# Fitting a nanobody to a charged site on a pyridoxamine 5'-phosphate oxidase domain

Charged side chains are comfortable in water, and a binder that covers them has to offer partners in return. This site, on a pyridoxamine 5'-phosphate oxidase N-terminal domain-containing protein from Actinomycetes, sets an acidic loop and several arginines around a hydrophobic patch. A nanobody must accommodate all three.

Target sequence: MATTSDPNASTGVPAQAASPTGPTARATGTTDDLRPGPDSAATWGEFVGADPDFSGVVGAAFRAHRHHVLATIRKDGAPRVSGTEVDFRGDEMLFGSMPGARKARDLQRDPRFALHAMPGDTSMQPGDVKISGLALEVRDKAELSRLLGPEEEVGEGVHVFRVLLTDAVLTTVEGDELVVRTWRPATGVREIRRQG

Starting nanobody: DVQLVESGGGLVQAGGSLRLSCAASGFTFSNYEMYWGRQAPGKGREWVSGIDKYGDNKAYASSVKGRFTISRDNAKNTLYLQMNNLKPEDTALYYCAKYSPYTGNFLYWGQGTQVTVSS

Predicted structure:
């Protein structure tokens, strides 16, 4: 934003921070250029590195079924619920979307999402898992090749989103207690227990 | 080059068994869900079975459930189909396929191996 304020002003004006608050500022850049700082959001690999046991439980829930429930934000701010597959590639969590899908347009406008793993049976075993975060569209061809491998041919107009987690939540029933474990990059796992 | 090479087909009597293999190369096999499909003479290709990339979740067409077992060995880049209690209706060219959610066609197919079940 052109203003009289100098973005180099070390003492002062936070508002000129310029550049990367919107995806339109960098149409051809990598998603690493657009991500928030490491205490705000984490790649899948960063989550695994921070807490291998908890991320193992979270990952197992997403591997147990093909489709999961994705929440995105419509243009008018209302929620949208849709199905999505989740793809783990090395240290990345990804999902794709067909050309022109409404969930993809939602994420291009506002990358915030929530994703609930497909619930298991009525026993609540091994528990319910959900994550929240940012889904950043990967447009750069070199980045797509690194994420998916050079042999992967991405169909025309297909959307690929790289997941950055802001939190992961596991809810279990342990004895007569409801146990909610929440992981965040800045705090790690915090646990709340409630008597049933 | 992505390659899928099926083998293990042949002629077998009804009630018999065969084990098909699909050797994969040219891609990171453990990143991909894999399928078996088949095509009988004069018919379209039908899906037979699928397995996720971890080997944990498996699915079968109703016509083969209980008789066929899909498996994979990610260390050997190989997909398998154990076929038991074979019937003449199972006669077909059997193909393996690599599934990708990122392609317009979703599936990359191998060349196939012939299974012929005599009565």
């Amino acid at each position: 934003m052109a203003t009289t304020s100098d973005p180099n002003a070390s003492t002062g004006v936070p508002a000129q921070a310029a550049s990367p608050t919107g995806p339109t500022a960098r149409a051809t850049g990598t998603t690493d250029d657009l991500r928030p700082g490491p205490d705000s959001a984490a790649t899948w690999g960063e989550f695994v590195g921070a807490d291998p046991d908890f991320s193992g439980v979270v990952g197992a829930a997403f591997r147990a079924h093909r489709h999961h429930v994705l929440a995105t934000i419509r243009k008018d701010g209302a929620p949208r619920v849709s199905g999505t597959e989740v793809d783990f590639r090395g240290d990345e969590m990804l999902f794709g979307s067909m050309p022109g899908a409404r969930k993809a347009r939602d994420l291009q406008r506002d990358p915030r999402f929530a994703l609930h793993a497909m619930p298991g049976d009525t026993s609540m075993q091994p528990g319910d898992v959900k994550i929240s975060g940012l889904a950043l569209e990967v447009r750069d061809k070199a980045e797509l090749s690194r994420l998916l491998g050079p042999e992967e041919e991405v169909g025309e107009g297909v959307h690929v989103f790289r997941v950055l987690l802001t939190d992961a939540v596991l809810t279990t029933v342990e004895g007569d207690e409801l146990v909610v474990r929440t992981w965040r990059p800045a705090t790690g796992v915090r646990e709340i227990r409630r008597q049933g | 080059d992505v390659q899928l090479v099926e083998s293990g087909g042949g002629l077998v009597q009804a009630g018999g068994s065969l084990r098909l293999s699909c050797a994969a190369s040219g891609f990171t096999f453990s990143n991909y869900e894999m399928y078996w499909g088949r095509q009988a003479p004069g018919k379209g290709r039908e899906w037979v079975s699928g397995i996720d990339k971890y080997g944990d979740n498996k699915a079968y067409a109703s016509s083969v459930k209980g008789r066929f077992t899909i498996s994979r060995d990610n260390a050997k880049n190989t997909l398998y189909l154990q076929m038991n209690n074979l019937k003449p209706e199972d006669t077909a060219l059997y193909y393996c396929a690599k599934y990708s959610p990122y392609t317009g066609n979703f599936l990359y197919w191998g060349q196939g191996t012939q299974v012929t079940v005599s009565s």

Nothing here is measured: the structures are computed, and each outcome comes from comparing modelled interfaces. Every trial modifies the best design so far, called the reference. Numbering runs sequentially along each chain, without an antibody scheme.

## Trial 1: G26->S + D52->G + Y102->Q

The nanobody's G26 and D52 only graze target E151 and R63, respectively. Its Y102, in CDR3, hydrogen-bonds to target D87, pairs backbones with G155 and nestles among residues including L148, V154 and V160.

The variant comes out behind in the prediction, with no reliable pose. Losing the ring from the hydrophobic patch is a plausible cause, though the other replacements may contribute.

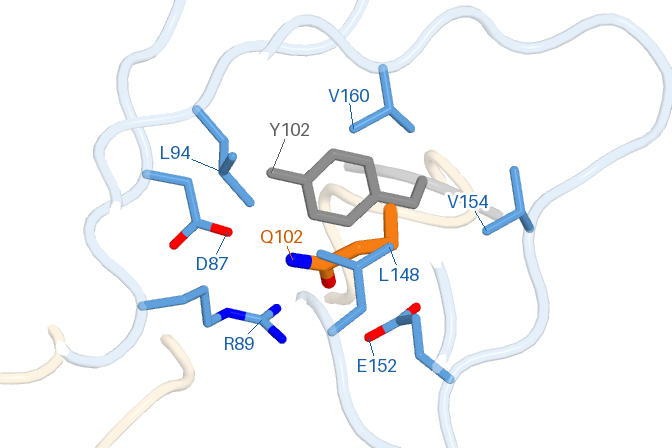
Y102->Q is overlaid on the earlier pose near target D87, L148 and V160, with the old side chain gray, the new one orange and the target blue. Here and below, any dashes link polar atoms that lie close in one sampled model; the text follows the consensus of the predictions, so the two can differ.

## Trial 2: K53->I + N57->Q + T103->N

In CDR2, K53 forms a salt bridge with target D87 and hydrogen-bonds to the F88 backbone, while N57 bonds to the backbone of target R63. CDR3's T103 brushes target E153 and G155.

The predicted effect is negative, and the binder's placement becomes uncertain. Isoleucine can make none of lysine's polar bonds, which may account for part of the loss.

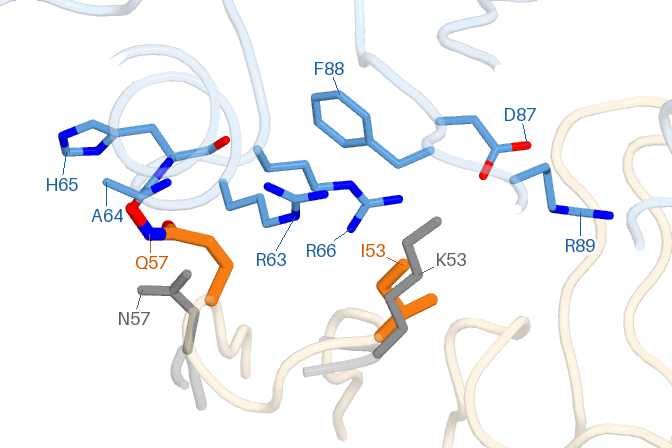
N57->Q and K53->I are shown with target R63, D87 and F88.

## Trial 3: T103->S + L107->Y

Both positions lie in CDR3. T103 skims target E153 and G155, and L107 has no lasting contact.

This pair is predicted to improve binding and becomes the reference. S103 lightly touches target E152, E153 and G155, while Y107 finds no steady partner, so these contacts do not explain the gain.

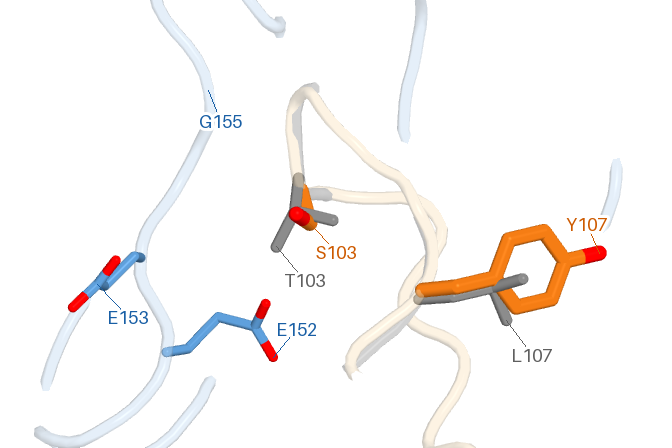
T103->S and L107->Y appear with target E152, E153 and G155.

## Trial 4: G26->R + Y102->W

CDR1's G26 sits at the fringe of target E151, while the binder's Y102 occupies the hydrophobic patch and bonds to target D87.

The prediction is essentially unchanged, and the reference stays. R26 remains peripheral, while W102 keeps the D87 bond and also reaches target L94 and F95. As the pose shifts, binder D56 gains a salt bridge to target R63 and binder F106 leaves target M98. The patch seems able to accept a larger ring.

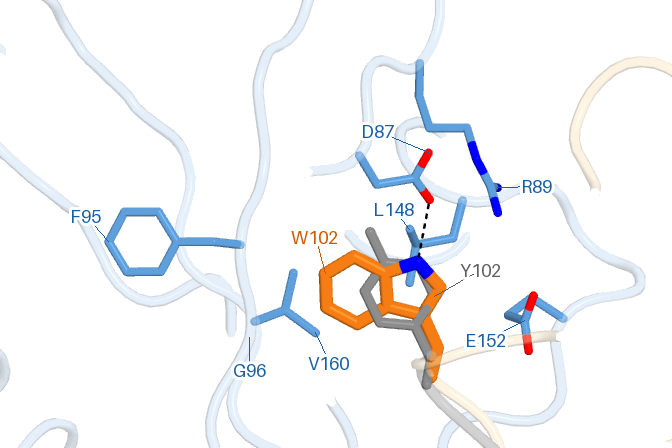
Y102->W is shown among target D87, F95 and L148, with the old binder laid onto the new pose.

## Trial 5: P101->M + S103->T + Y107->L

CDR3's P101 has only a glancing contact with target E85. The other replacements undo trial 3, at positions that hardly engage the target.

The design comes out level in the prediction and is not kept. In a shifted pose, M101 rests against target E85, F95 and G96, T103 meets target E153, and L107 grazes target P7. Binder Y102 trades target G96 for V154. Methionine's added packing may offset the reversal of the earlier gain.

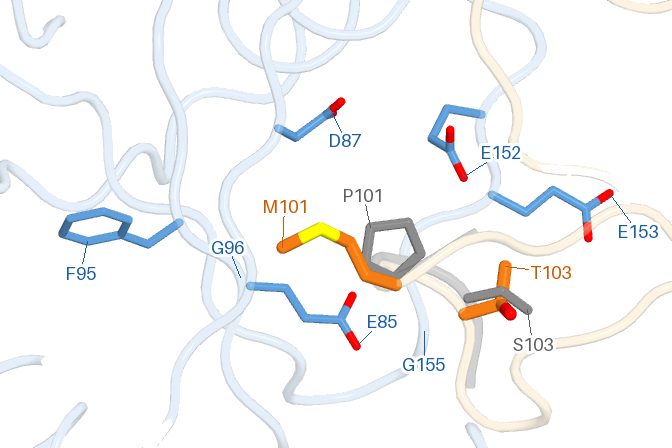
P101->M and S103->T appear near target E85, F95 and E153, with the old binder laid onto the new pose.

## Trial 6: N31->D + Y54->F

CDR1's N31 lies against target R89, and CDR2's Y54 against target R63.

The result is a predicted loss, without a dependable pose. Aspartate beside arginine looks attractive on paper, but the neutral amide or the tyrosine hydroxyl may matter more than the added charge.

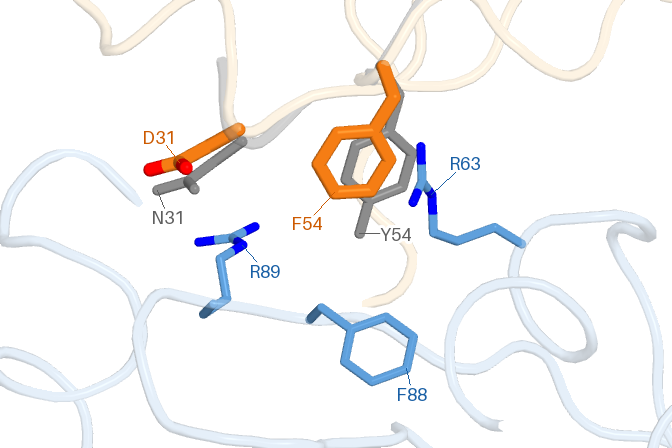
N31->D and Y54->F are drawn with target R63, F88 and R89.

## Trial 7: Y32->N + Y54->W + F106->T

CDR1's Y32 leans on target R89 and E152 and hydrogen-bonds to the latter. Binder Y54 contacts target R63, and CDR3's F106 contacts target M98.

This variant is predicted to bind more weakly and cannot be placed with confidence. Asparagine may be too short to do the job of Y32, although three aromatic side chains change at once.

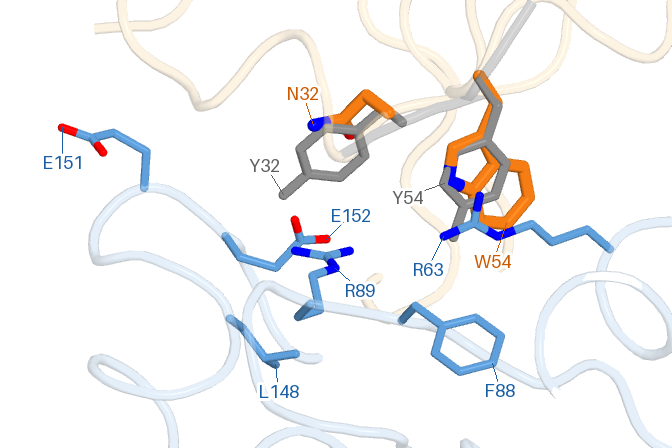
Y32->N and Y54->W are shown beside target R63, R89 and E152.

## Trial 8: N31->R + F106->W

Two binder side chains grow: N31, which touches target R89, and F106, which touches target M98.

The design falls far behind in the prediction, and no trustworthy pose emerges. An arginine next to R89 could bring repulsion and crowding, but the tryptophan's share is unknown.

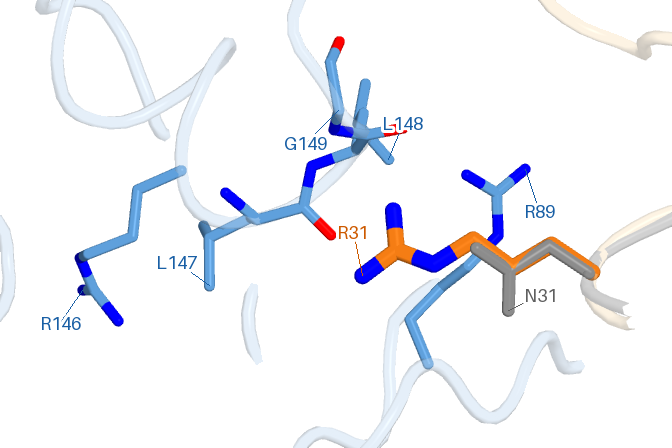
N31->R is overlaid on the earlier pose near target R89, R146 and L148.

## Trial 9: Y102->F

This replacement removes only the hydroxyl through which binder Y102 bonds to target D87.

The predicted effect is neutral, so the reference keeps tyrosine. F102 loses that bond but retains the packing and the backbone link to target G155, and adds target L94 and F95. The hydroxyl appears dispensable.

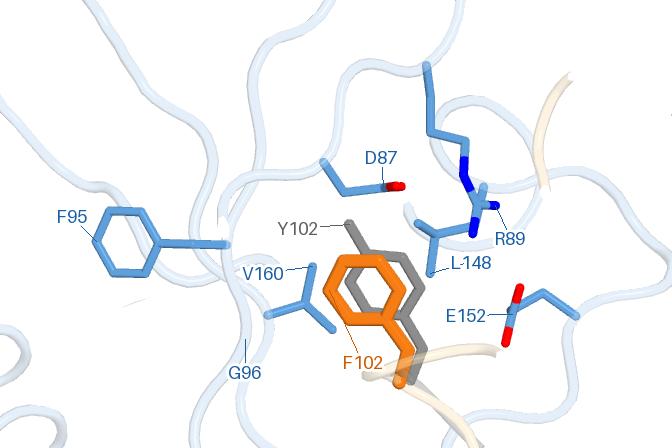
Y102->F appears among target D87, F95 and V160, with the old binder laid onto the new pose.

## Trial 10: Y32->L + S100->H

Y32 in CDR1 and S100 in CDR3 both hydrogen-bond to target E152.

A large predicted loss follows, leaving the pose unresolved. Leucine's side chain cannot donate a hydrogen bond and histidine is much bulkier than serine, so the carboxylate probably loses its well-placed partners.

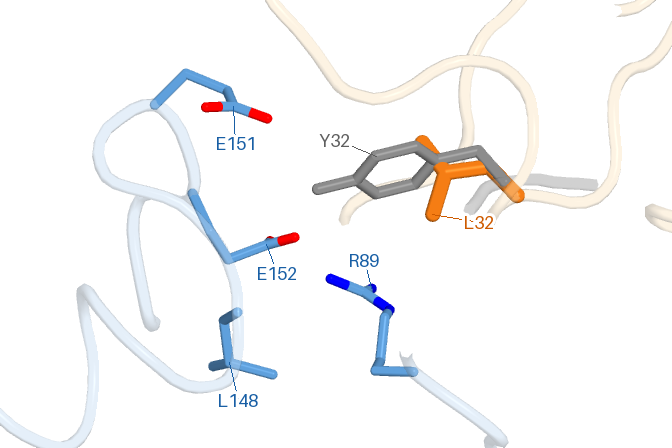
Y32->L is overlaid on the earlier pose beside target R89, E151 and E152.

## Trial 11: Y32->F + Y54->F

Two binder tyrosines give up their hydroxyls: Y32, which bonds to target E152, and Y54, which rests on target R63.

The pair is predicted to impair binding severely, and no reliable pose remains. Since both rings survive, at least one hydroxyl seems important. The bond to E152 makes that of Y32 the likelier candidate.

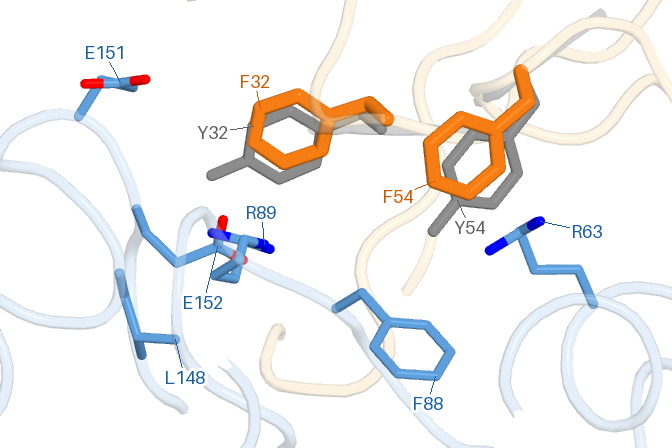
Y32->F and Y54->F are drawn with target R63, R89 and E152.

## Trial 12: Y32->K

Lysine takes the place of binder Y32, which lies against target R89 and bonds to E152.

The predicted effect is strongly negative, with no convincing placement, and this time position 32 alone is responsible. A positive charge might suit E152, but a flexible chain probably cannot reproduce a hydroxyl held on a rigid ring, and R89 may repel it.

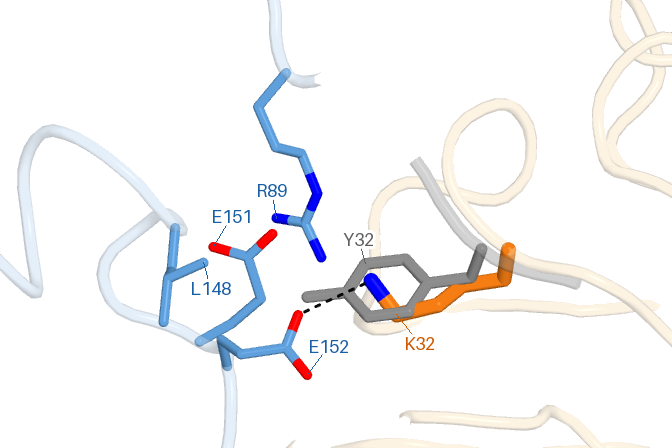
Y32->K is shown with target R89, L148, E151 and E152.

## Trial 13: Y32->W + Y99->W

Binder Y32 hydrogen-bonds to target E152, and CDR3's Y99 does the same with target E85.

The variant is predicted to bind far more weakly, and its pose is uncertain. Tryptophan is aromatic and can donate a hydrogen bond, but its size and donor geometry may not fit one or both positions.

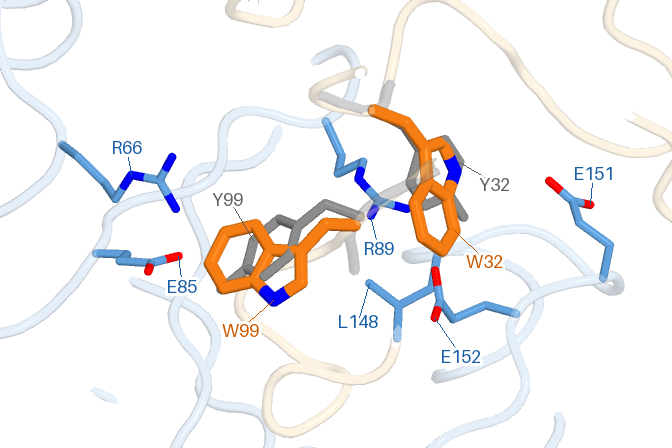
Y32->W and Y99->W are overlaid on the earlier pose near target E85, R89 and E152.

## Trial 14: F27->D + N31->W

Within CDR1, F27 sits against target E151 and N31 against target R89.

These replacements come out behind in the prediction, with no clear pose to inspect. Aspartate may be repelled by E151, and tryptophan may crowd R89.

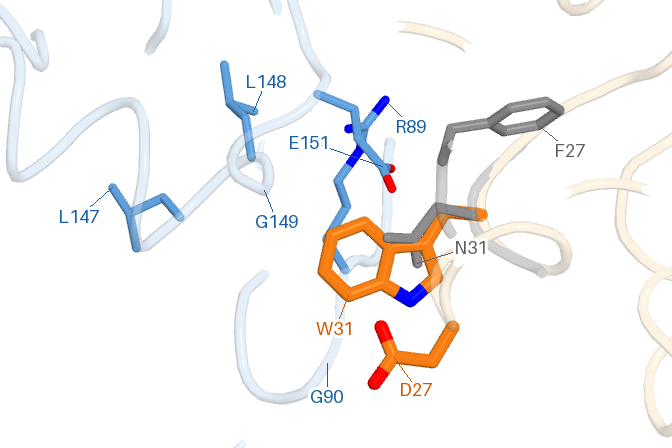
N31->W and F27->D appear with target R89, L148 and E151.

## Trial 15: D56->E + A59->Y

Neither of these CDR2 residues has a steady target contact in the reference.

The outcome is a predicted gain, and both replacements carry forward. E56 forms a salt bridge with target R63, while Y59 just reaches target R66. Glutamate's extra methylene plausibly brings the charge within range, though its contribution is not isolated.

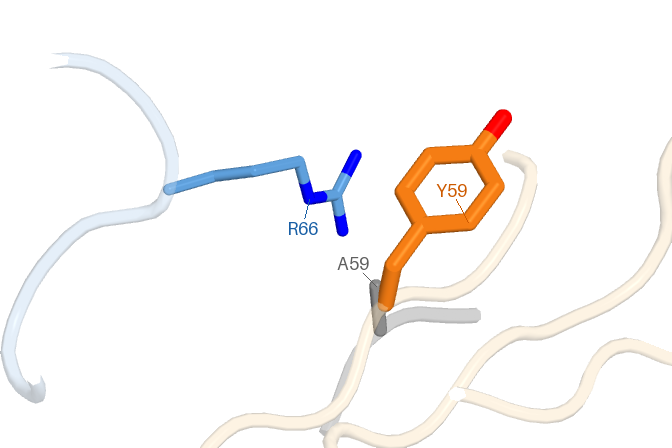
A59->Y is shown beside target R66.

## Trial 16: Y102->F

In the updated reference, binder Y102 still fills the hydrophobic patch and bonds to target D87.

Predicted binding holds about steady, and the replacement is not adopted. F102 again gives up the side-chain bond and picks up target L94 and F95, suggesting an even trade.

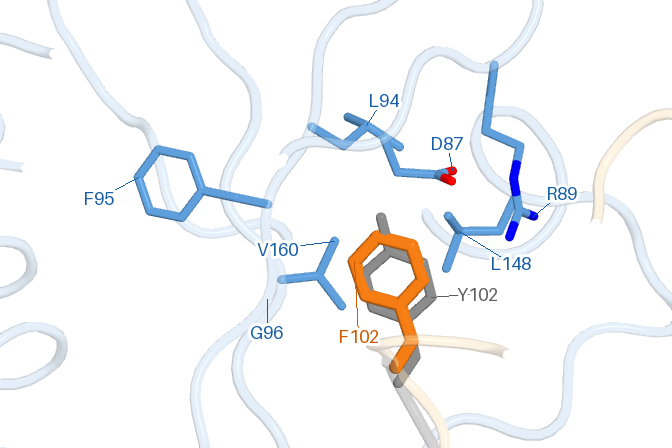
Y102->F is drawn among target D87, L94, F95 and V160.

## Trial 17: P101->Q

The binder's P101 makes only slight contact with target E85.

Glutamine is predicted to bind more tightly here and joins the reference. Q101 lies against target F95 and hydrogen-bonds to the G96 backbone. Methionine reached the same strand in trial 5, so length probably supplies packing, while the amide adds a bond that methionine cannot donate.

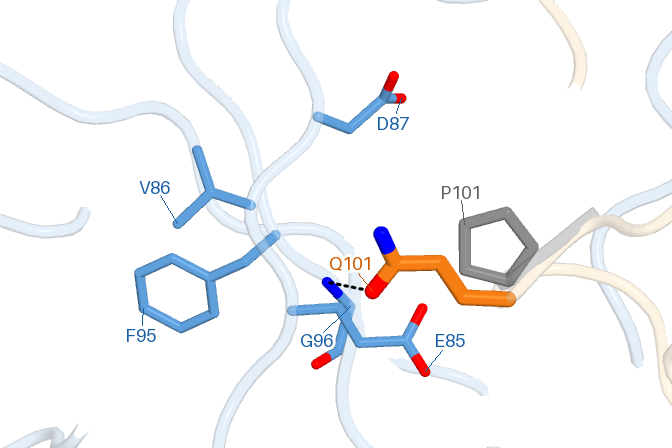
P101->Q appears near target E85, F95 and G96, with the old binder laid onto the new pose.

## Trial 18: F27->M + Y102->F + F106->K

Binder F27 contacts target E151, Y102 bonds to target D87 from the hydrophobic patch, and F106 rests on target M98.

The combination comes out ahead in the prediction and becomes the reference. M27 stays against E151, F102 adds target R89, L94 and F95 while losing E152 and the D87 bond, and K106 has no stable partner.

The pose also moves. Target E151 gains packing from binder V2 and a hydrogen bond from binder Y32, and the binder's N31 backbone bonds to target R89. Meanwhile Y32 leaves R89, and binder Y99 releases target E85. Because Y102->F alone is neutral, the gain probably involves one or both of the other replacements, perhaps through this repositioning.

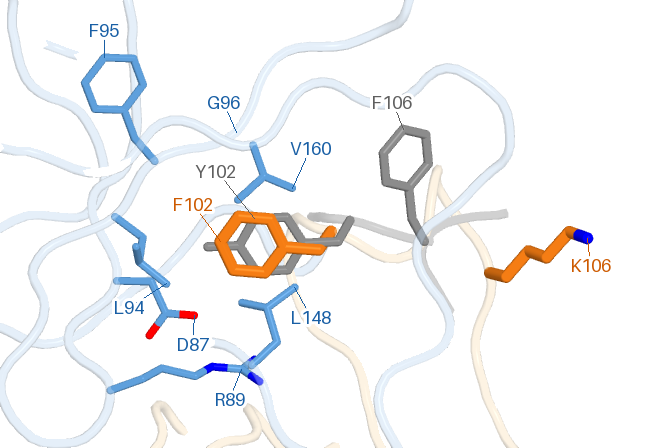
Y102->F and F106->K are shown with target R89, L94, F95 and L148.

## What this target wants from a binder

The best design is that of trial 18, carrying F27->M + D56->E + A59->Y + P101->Q + Y102->F + T103->S + F106->K + L107->Y. It comes out far ahead of the start in the prediction, although confidence in its modelled interface is only moderate.

Final nanobody: DVQLVESGGGLVQAGGSLRLSCAASGMTFSNYEMYWGRQAPGKGREWVSGIDKYGENKYYASSVKGRFTISRDNAKNTLYLQMNNLKPEDTALYYCAKYSQFSGNKYYWGQGTQVTVSS

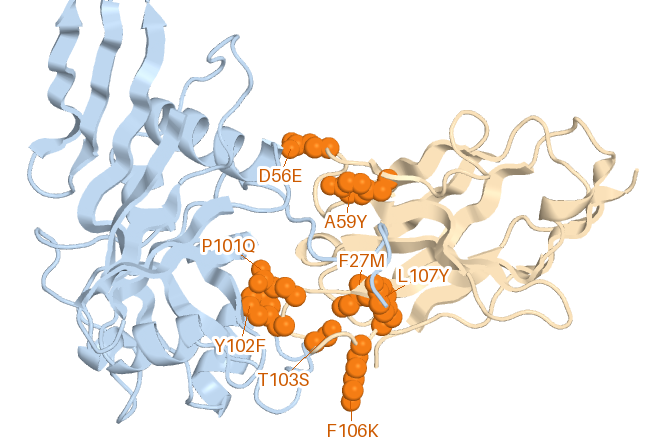
The final complex has the target in pale blue and the binder in pale orange, with side chains that differ from the start as orange spheres.

The predictions favor an aromatic ring at binder position 102, set against target L94, F95, L148 and V160. Tyrosine, phenylalanine and tryptophan all appear acceptable. Next door, they favor glutamine at 101, whose amide reaches the target's G96 backbone.

At the acidic loop, they favor tyrosine at binder position 32, bonding to target E151 and E152, with the small donor S100 supporting it. Every variant lacking Y32 falls behind, though only lysine is tested alone. In CDR2, the favored design pairs K53 with target D87, E56 with target R63, and N57 with that arginine's backbone.

The predictions argue against replacing Y32. More tentatively, since these changes come only in combinations, they discourage charge or bulk at binder position 31, an acid at 27, a hydrophobic residue at 53, replacing Y54 and removing the ring at 102.